# Side-chain swaps in a minibinder against a PAS sensor domain-containing protein

The target was a PAS sensor domain-containing protein from Gammaproteobacteria.

Target sequence: MRNEQTTVIRPDLLQALIDHAEHGITIAEREGNDTILLYVNHAFEQLTGYSSDECLYQDCRFLQNGERQAALTDIRRAIETDQPIRVVLRNYRKDGSLFWNDLTITPYFDEEEGITYYIGVQKDVTALVNLQQELAAAQARIKELEQG

Starting binder sequence: PPSFDELFNPSFDDVIDKLEDRLAEAPPDSPSARIFRLAIELARELEEHADDPKEGPRARAILTLIQIIYLD

The two are predicted to dock like this:
């Protein structure tokens, strides 16, 4: 029975790193036109305000509140072609508040199951985006005053 | 910022070196130091499987995850 089954290398270490990560981590699978969440870590729950019970087995797009963004087309294409992607997009917490999600999605094909999984990492970059916008506004105001 | 290839296809040596730098910067016996030690231990275990035709792709996928979560 030797080595006919493939297991995750050191699943205890991997699990600990995922559980203690400060960024949201998700694992999803394609089901038809949907991308269905199979796992979310605690940091994802804290970031989004949704519990795992509320997100599991649902399409990942619930964070978008039906908003159309150019990033969604890029994400769909990456998933359809099994290509990794990094994109910053707007997402919405359960309470309706906006956060900017620096999202990576990495496809992983599991040869044993014949299934491709999509591993998402979500980093909250709202503070960074806000600071960049404030700097741009201040720079534009200085330029306007220098020209007046 | 890292190139697309550096982010999604990191080398084992580079990831381990960066994790060791983060460990050296962390307060001794802190939760951060413990996490970086675990990440280094896992990355070294993964490196041992890098050339295995079956386990190598899995090892590289996990290494990429470490890069994205802890080093990016």

Every structure and outcome described here was predicted by computation, and none was measured in an assay.

## Round 1: E6D, A39L and R58K

In the starting binder, Glu6 had no stable partner, Ala39 touched target Leu17, and Arg58 lay against target Tyr108. The triple variant was predicted to bind about as strongly as the starting design, which remained the baseline. Leu39 and Lys58 kept the same partners, suggesting that both sites tolerated chemically similar replacements.

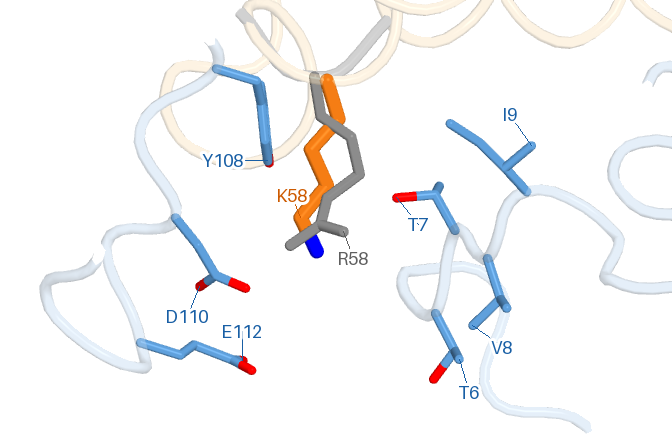
R58K, with the old side chain gray, the new one orange, and target residues including Val8 and Tyr108 blue. These views use one predicted model apiece and draw its polar contacts as dashes; the text follows the consensus of the predictions, so the two can differ.

## Round 2: L46A

Binder Leu46 rested on target Ile9. There was reason to expect that L46A made binding neither stronger nor weaker, and it was dropped. Ala46 only grazed Ile9, so that packing was probably dispensable or offset by new polar contacts elsewhere.

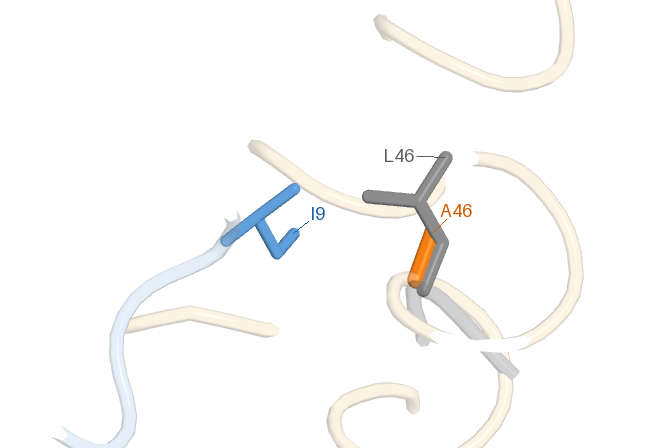
L46A beside target Ile9.

## Round 3: R58L

This swap replaced binder Arg58, which lay against target Tyr108. In the modelled complex, R58L was an affinity-enhancing change, and it entered the baseline. Leu58 also met Tyr108; a nonpolar side chain probably suited the aromatic ring because it could cover it without shielding a charge from water.

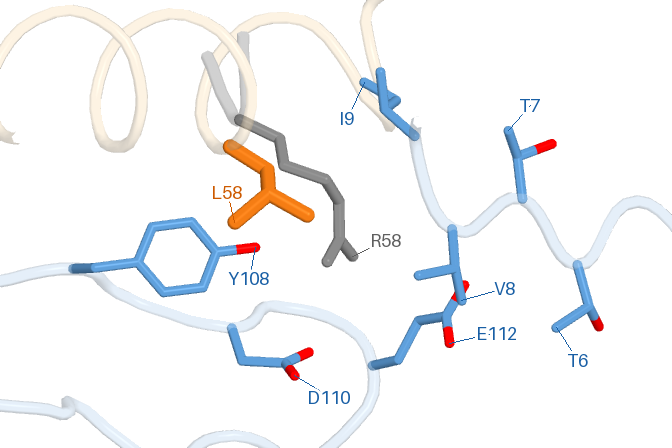
R58L near target Val8, Tyr108 and Asp110.

## Round 4: E41K, L46Y and H49V

Binder Glu41 formed a salt bridge with target Arg10 and touched Leu13, while binder Leu46 and His49 met target Ile9. Introducing these swaps sharply lowered predicted affinity, and none was kept.

Tyr46 hydrogen-bonded to the Ile9 backbone and Val49 shifted to target Val8, but Lys41 put a positive charge beside Arg10, which also lost contact with binder Glu45. Repulsion was a plausible cause, although no variant isolated it.

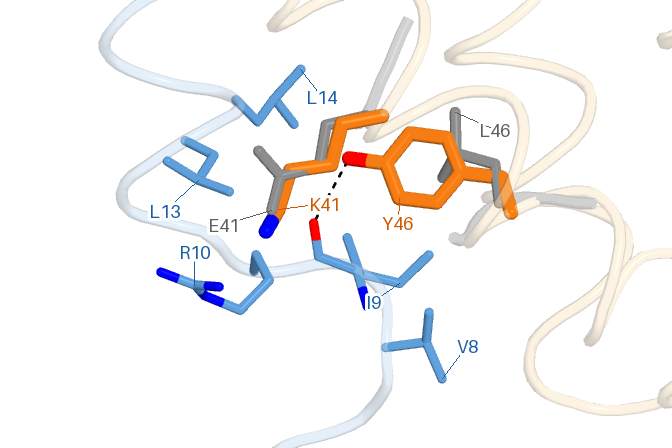
E41K and L46Y near target Ile9, Arg10 and Leu13.

## Round 5: P31E and E55Q

Binder Pro31 had no lasting contact, and Glu55 touched target Thr7. The variant was predicted to bind more strongly than the baseline, and both swaps were carried forward.

Glu31 reached target His20, while Gln55 hydrogen-bonded to the Thr7 backbone and met target Ile9. Binder Leu58 also gained target Val8. Glutamine can donate a hydrogen bond where charged glutamate cannot, which may have helped, but either swap could have been responsible.

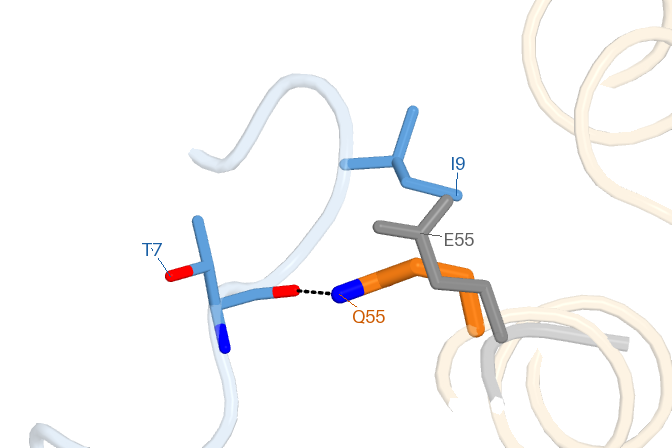
E55Q beside target Thr7 and Ile9.

## Round 6: F8K, L65R and D72Q

Binder Phe8 covered target Pro84, Ile85, Arg86 and Thr104, and Leu65 skimmed target Leu14, Ile119 and Val121. Binder Asp72 formed salt bridges with target Arg86 and Lys123, near the like-charged Asp102. There was reason to expect much weaker binding from these swaps, and they were discarded.

The variant could not be placed reliably on the target, leaving its contacts unknown. Positive charges on largely nonpolar surfaces and removal of the bridging carboxylate could each have contributed.

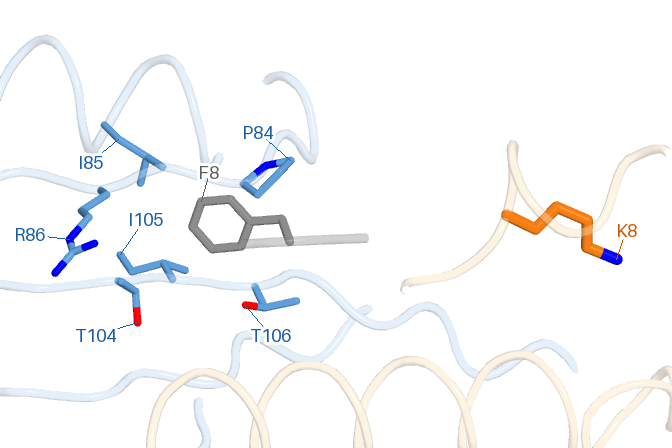
F8K, overlaid on the earlier design's pose, near target Pro84, Arg86 and Thr104.

## Round 7: P2L, L38I and I69T

Binder Pro2 had no stable partner, Leu38 brushed target Leu13, Ala16 and Leu17, and Ile69 touched target Ala21, Ile25 and Val121. Together, the swaps enhanced computed affinity and formed the new baseline.

Leu2 remained unengaged, and Thr69 kept only Ala21, but Ile38 settled against the residues that leucine had brushed. Binder Glu45 gained a salt bridge to target Arg10, and binder Leu65 reached target Ile25. A closer fit along the target helix may have outweighed the lost packing, though the credit could not be divided.

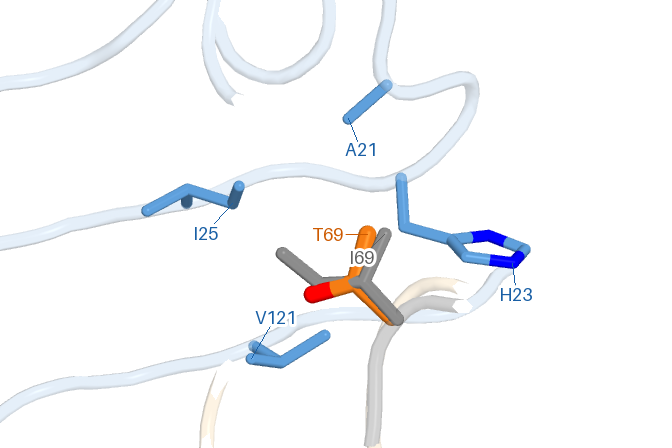
I69T among target Ala21, His23, Ile25 and Val121.

## Round 8: F8M and A39W

Binder Phe8 covered the patch around target Pro84, and Ala39 touched target Leu17. Introducing F8M and A39W greatly lowered predicted affinity, so the baseline stood.

Met8 retained target Pro84 and Thr104 but lost Ile85 and Arg86. Trp39 still met Leu17, while the Glu45 salt bridge and other contacts along the same binder helix disappeared. Loss of the flat phenyl ring, crowding by tryptophan, or both might have been to blame.

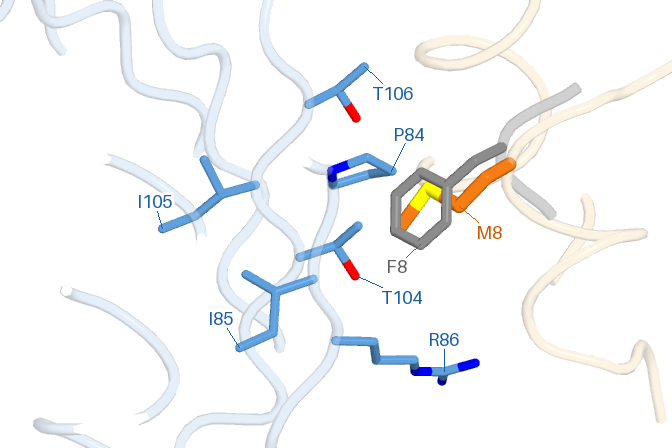
F8M near target Pro84, Ile85, Arg86 and Thr104.

## Round 9: K54H

Lys54, in a binder loop, lay against target Glu112 and formed a salt bridge with it. The K54H variant was predicted to bind about as strongly as the baseline and was set aside. His54 hydrogen-bonded to Glu112, perhaps compensating for the lost bridge.

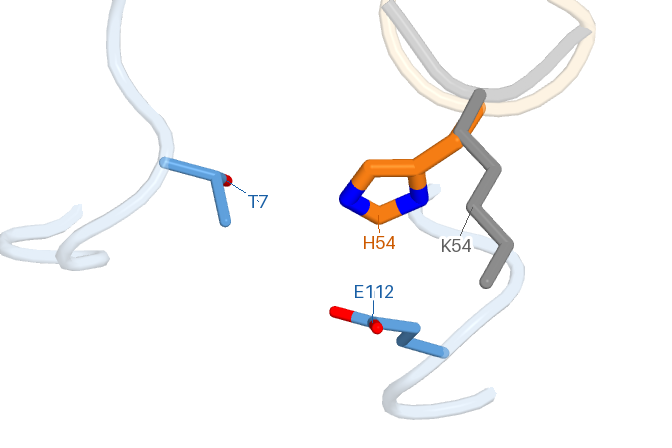
K54H near target Thr7 and Glu112.

## Round 10: K54Y

Binder Lys54, the partner of target Glu112, was next changed to tyrosine. Binding was expected to be essentially unchanged, and lysine stayed. Tyr54 both touched and hydrogen-bonded to Glu112, again suggesting that a neutral donor could stand in for the charge.

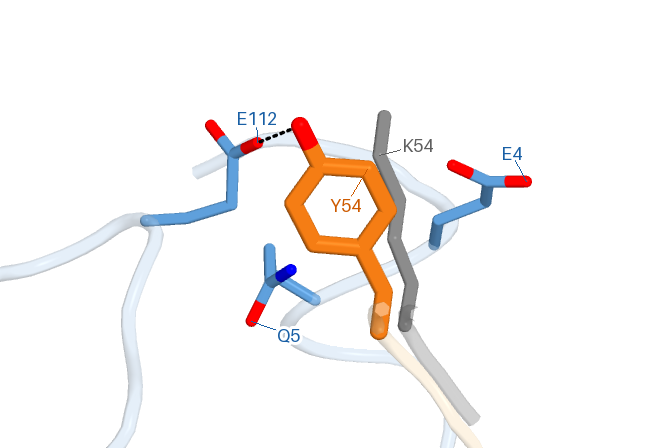
K54Y near target Glu4, Gln5 and Glu112.

## Round 11: H49W and L58M

Binder His49 touched target Ile9, and Leu58 met target Val8 and Tyr108. In the modelled complex, the pair was affinity-neutral and was not retained. Trp49 and Met58 preserved those contacts, consistent with position 58 favoring nonpolar character over one exact shape.

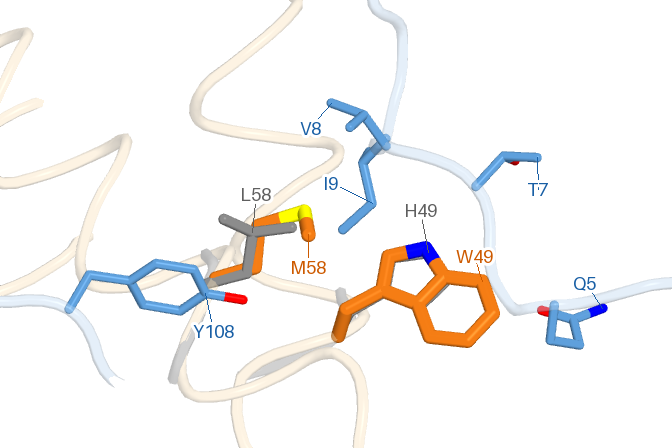
L58M and H49W near target Val8, Ile9 and Tyr108.

## Round 12: A39E and L42I

Binder Ala39 rested on target Leu17, and Leu42 on target Leu13 and Leu14. Introducing both swaps lowered predicted affinity, and neither was kept.

Glu39 scarcely reached Leu17, Ile42 traded Leu14 for Leu17, and binder Ile38 lost its Leu17 contact. A carboxylate beside these leucines, or the altered branching at position 42, probably disturbed the hydrophobic fit.

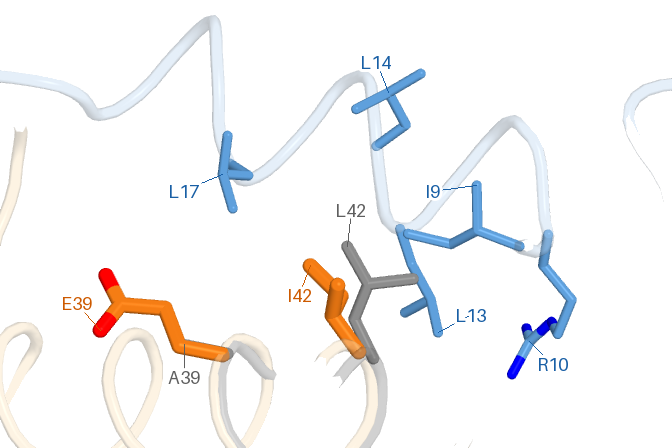
L42I and A39E near target Leu13, Leu14 and Leu17.

## Round 13: I62V and L65F

Binder Ile62 touched target Leu14, and Leu65 touched target Ile25. The variant's computed binding roughly matched the baseline, which was retained. Val62 held Leu14, while Phe65 spread across target Leu14, Ile18 and Ile25. The site apparently had room for a ring, but the contacts did not explain why broader packing brought no gain.

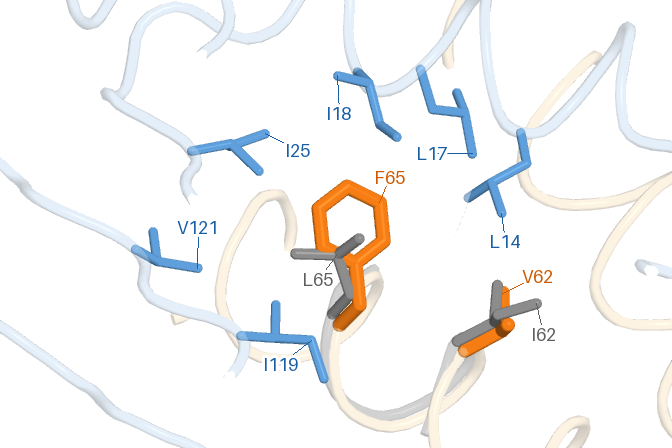
L65F and I62V near target Leu14, Ile18 and Ile25.

## Round 14: F8W, L42D and I68M

Binder Phe8 covered the target's Pro84 patch, and Leu42 met target Leu13 and Leu14. Binder Ile68 touched target Thr104 and Val121, with a backbone hydrogen bond to Lys123. There was reason to expect far weaker binding, and the swaps were dropped.

Trp8 kept only Pro84 and added target Pro107, Asp42 lost Leu14, and Met68 preserved its contacts while adding target Arg86. A poorly fitting ring and a charge among leucines were the likeliest causes, although neither was tested alone.

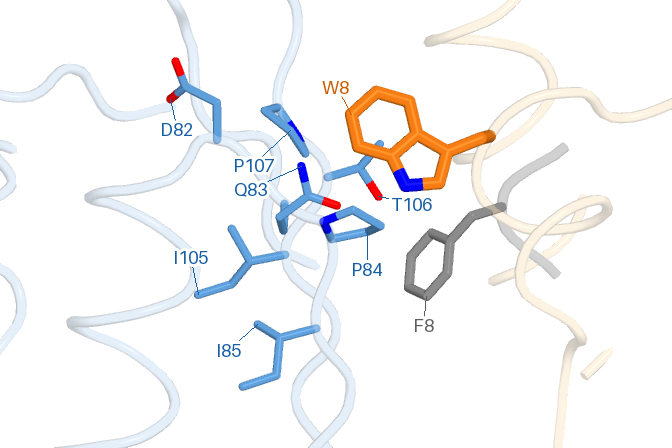
F8W near target Pro84, Ile85 and Pro107.

## Round 15: A61V

Binder Ala61 lay against target Tyr108. A61V was an affinity-neutral change in the predicted complex and was not adopted. Val61 met the same ring, so its extra bulk apparently added little.

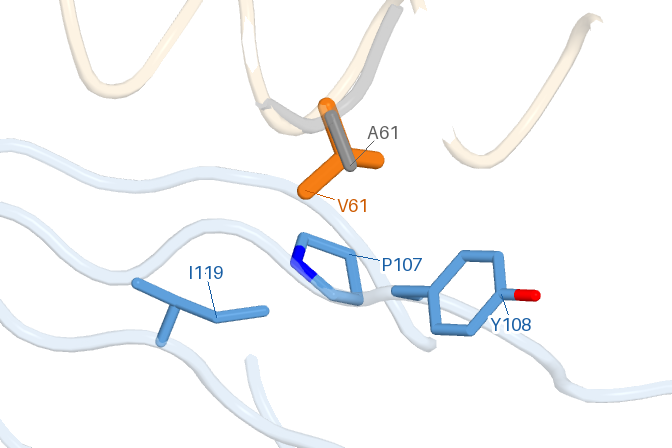
A61V near target Pro107, Tyr108 and Ile119.

## Round 16: L7E, L58H and Y70I

Binder Leu7 touched target Arg86, and Leu58 met target Val8 and Tyr108. Binder Tyr70 rested on target Leu17 and hydrogen-bonded to the backbones of Leu17 and Ala21. Introducing the swaps lowered predicted affinity severely, and the baseline stood.

No dependable arrangement of the complex emerged, so contacts offered no explanation. Making nonpolar positions polar and removing the tyrosine hydroxyl may both have mattered.

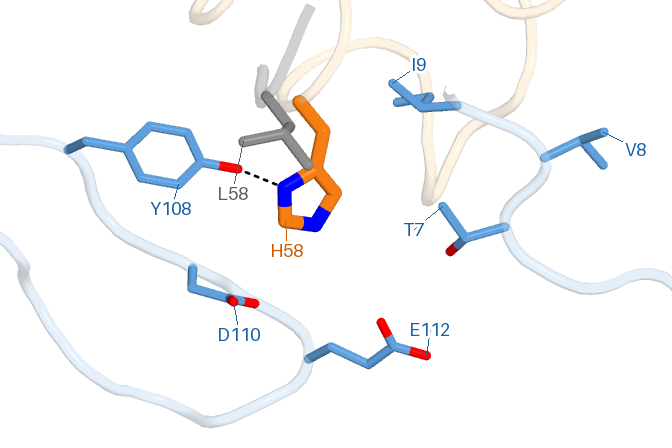
L58H near target Val8, Tyr108 and Asp110.

## Round 17: E20K, S32D and Q55K

Binder Glu20 and Ser32 lacked stable partners, while Gln55 touched target Ile9. The variant was predicted to bind about as strongly as the baseline and was not kept. Lys20 stayed unengaged, Asp32 grazed target His20, and Lys55 met target Thr6 and Ile9. These positions were probably exposed enough to tolerate changes in charge.

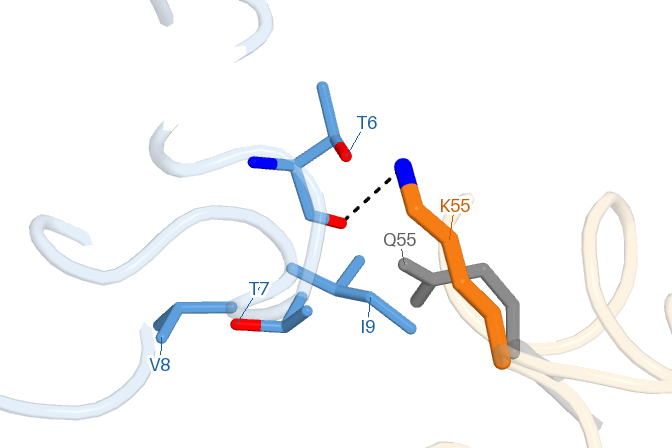
Q55K near target Thr6, Thr7 and Ile9.

## The final design and the target's preferences

The best design came from round 7 and carried P2L, P31E, L38I, E55Q, R58L and I69T. It was predicted to bind far more strongly than the starting binder.

Final binder sequence: PLSFDELFNPSFDDVIDKLEDRLAEAPPDSESARIFRIAIELARELEEHADDPKQGPLARAILTLIQITYLD

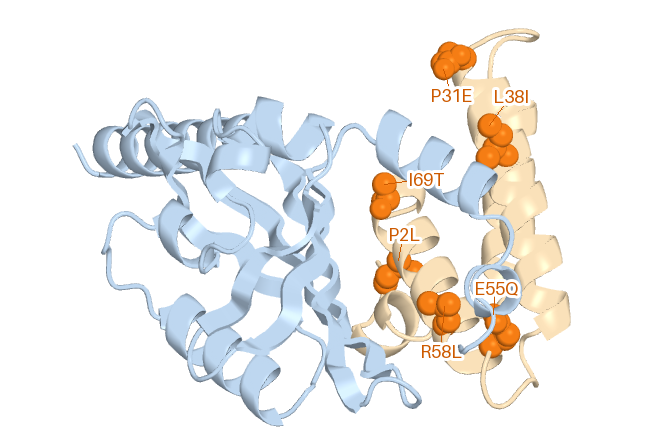
The final complex, with the target pale blue, the binder pale orange, and side chains differing from the start as orange spheres.

The predictions favored a nonpolar binder face: Ile38, a small Ala39 and Leu42 against the target helix spanning Leu13 to Leu17, leucine or methionine at position 58 against target Val8 and Tyr108, and Phe8 over the target's Pro84 patch. Binder Leu7 and Ile68 extended this packing onto the target's strands. Among the improvements, only R58L was isolated.

Around that face, they favored binder Glu41 and Glu45 opposite target Arg10, Asp72 beside target Arg86 and Lys123, and Tyr70 bonding to the target backbone. Binder Glu31 and Gln55 helped as a pair, while position 54 accepted several hydrogen-bond donors.

Although the evidence came from combined swaps, the predictions argued against a positive charge at binder position 41, charged or polar residues at positions 7, 8, 39, 42, 58 and 65, tryptophan at position 39, and replacing Phe8 or Tyr70.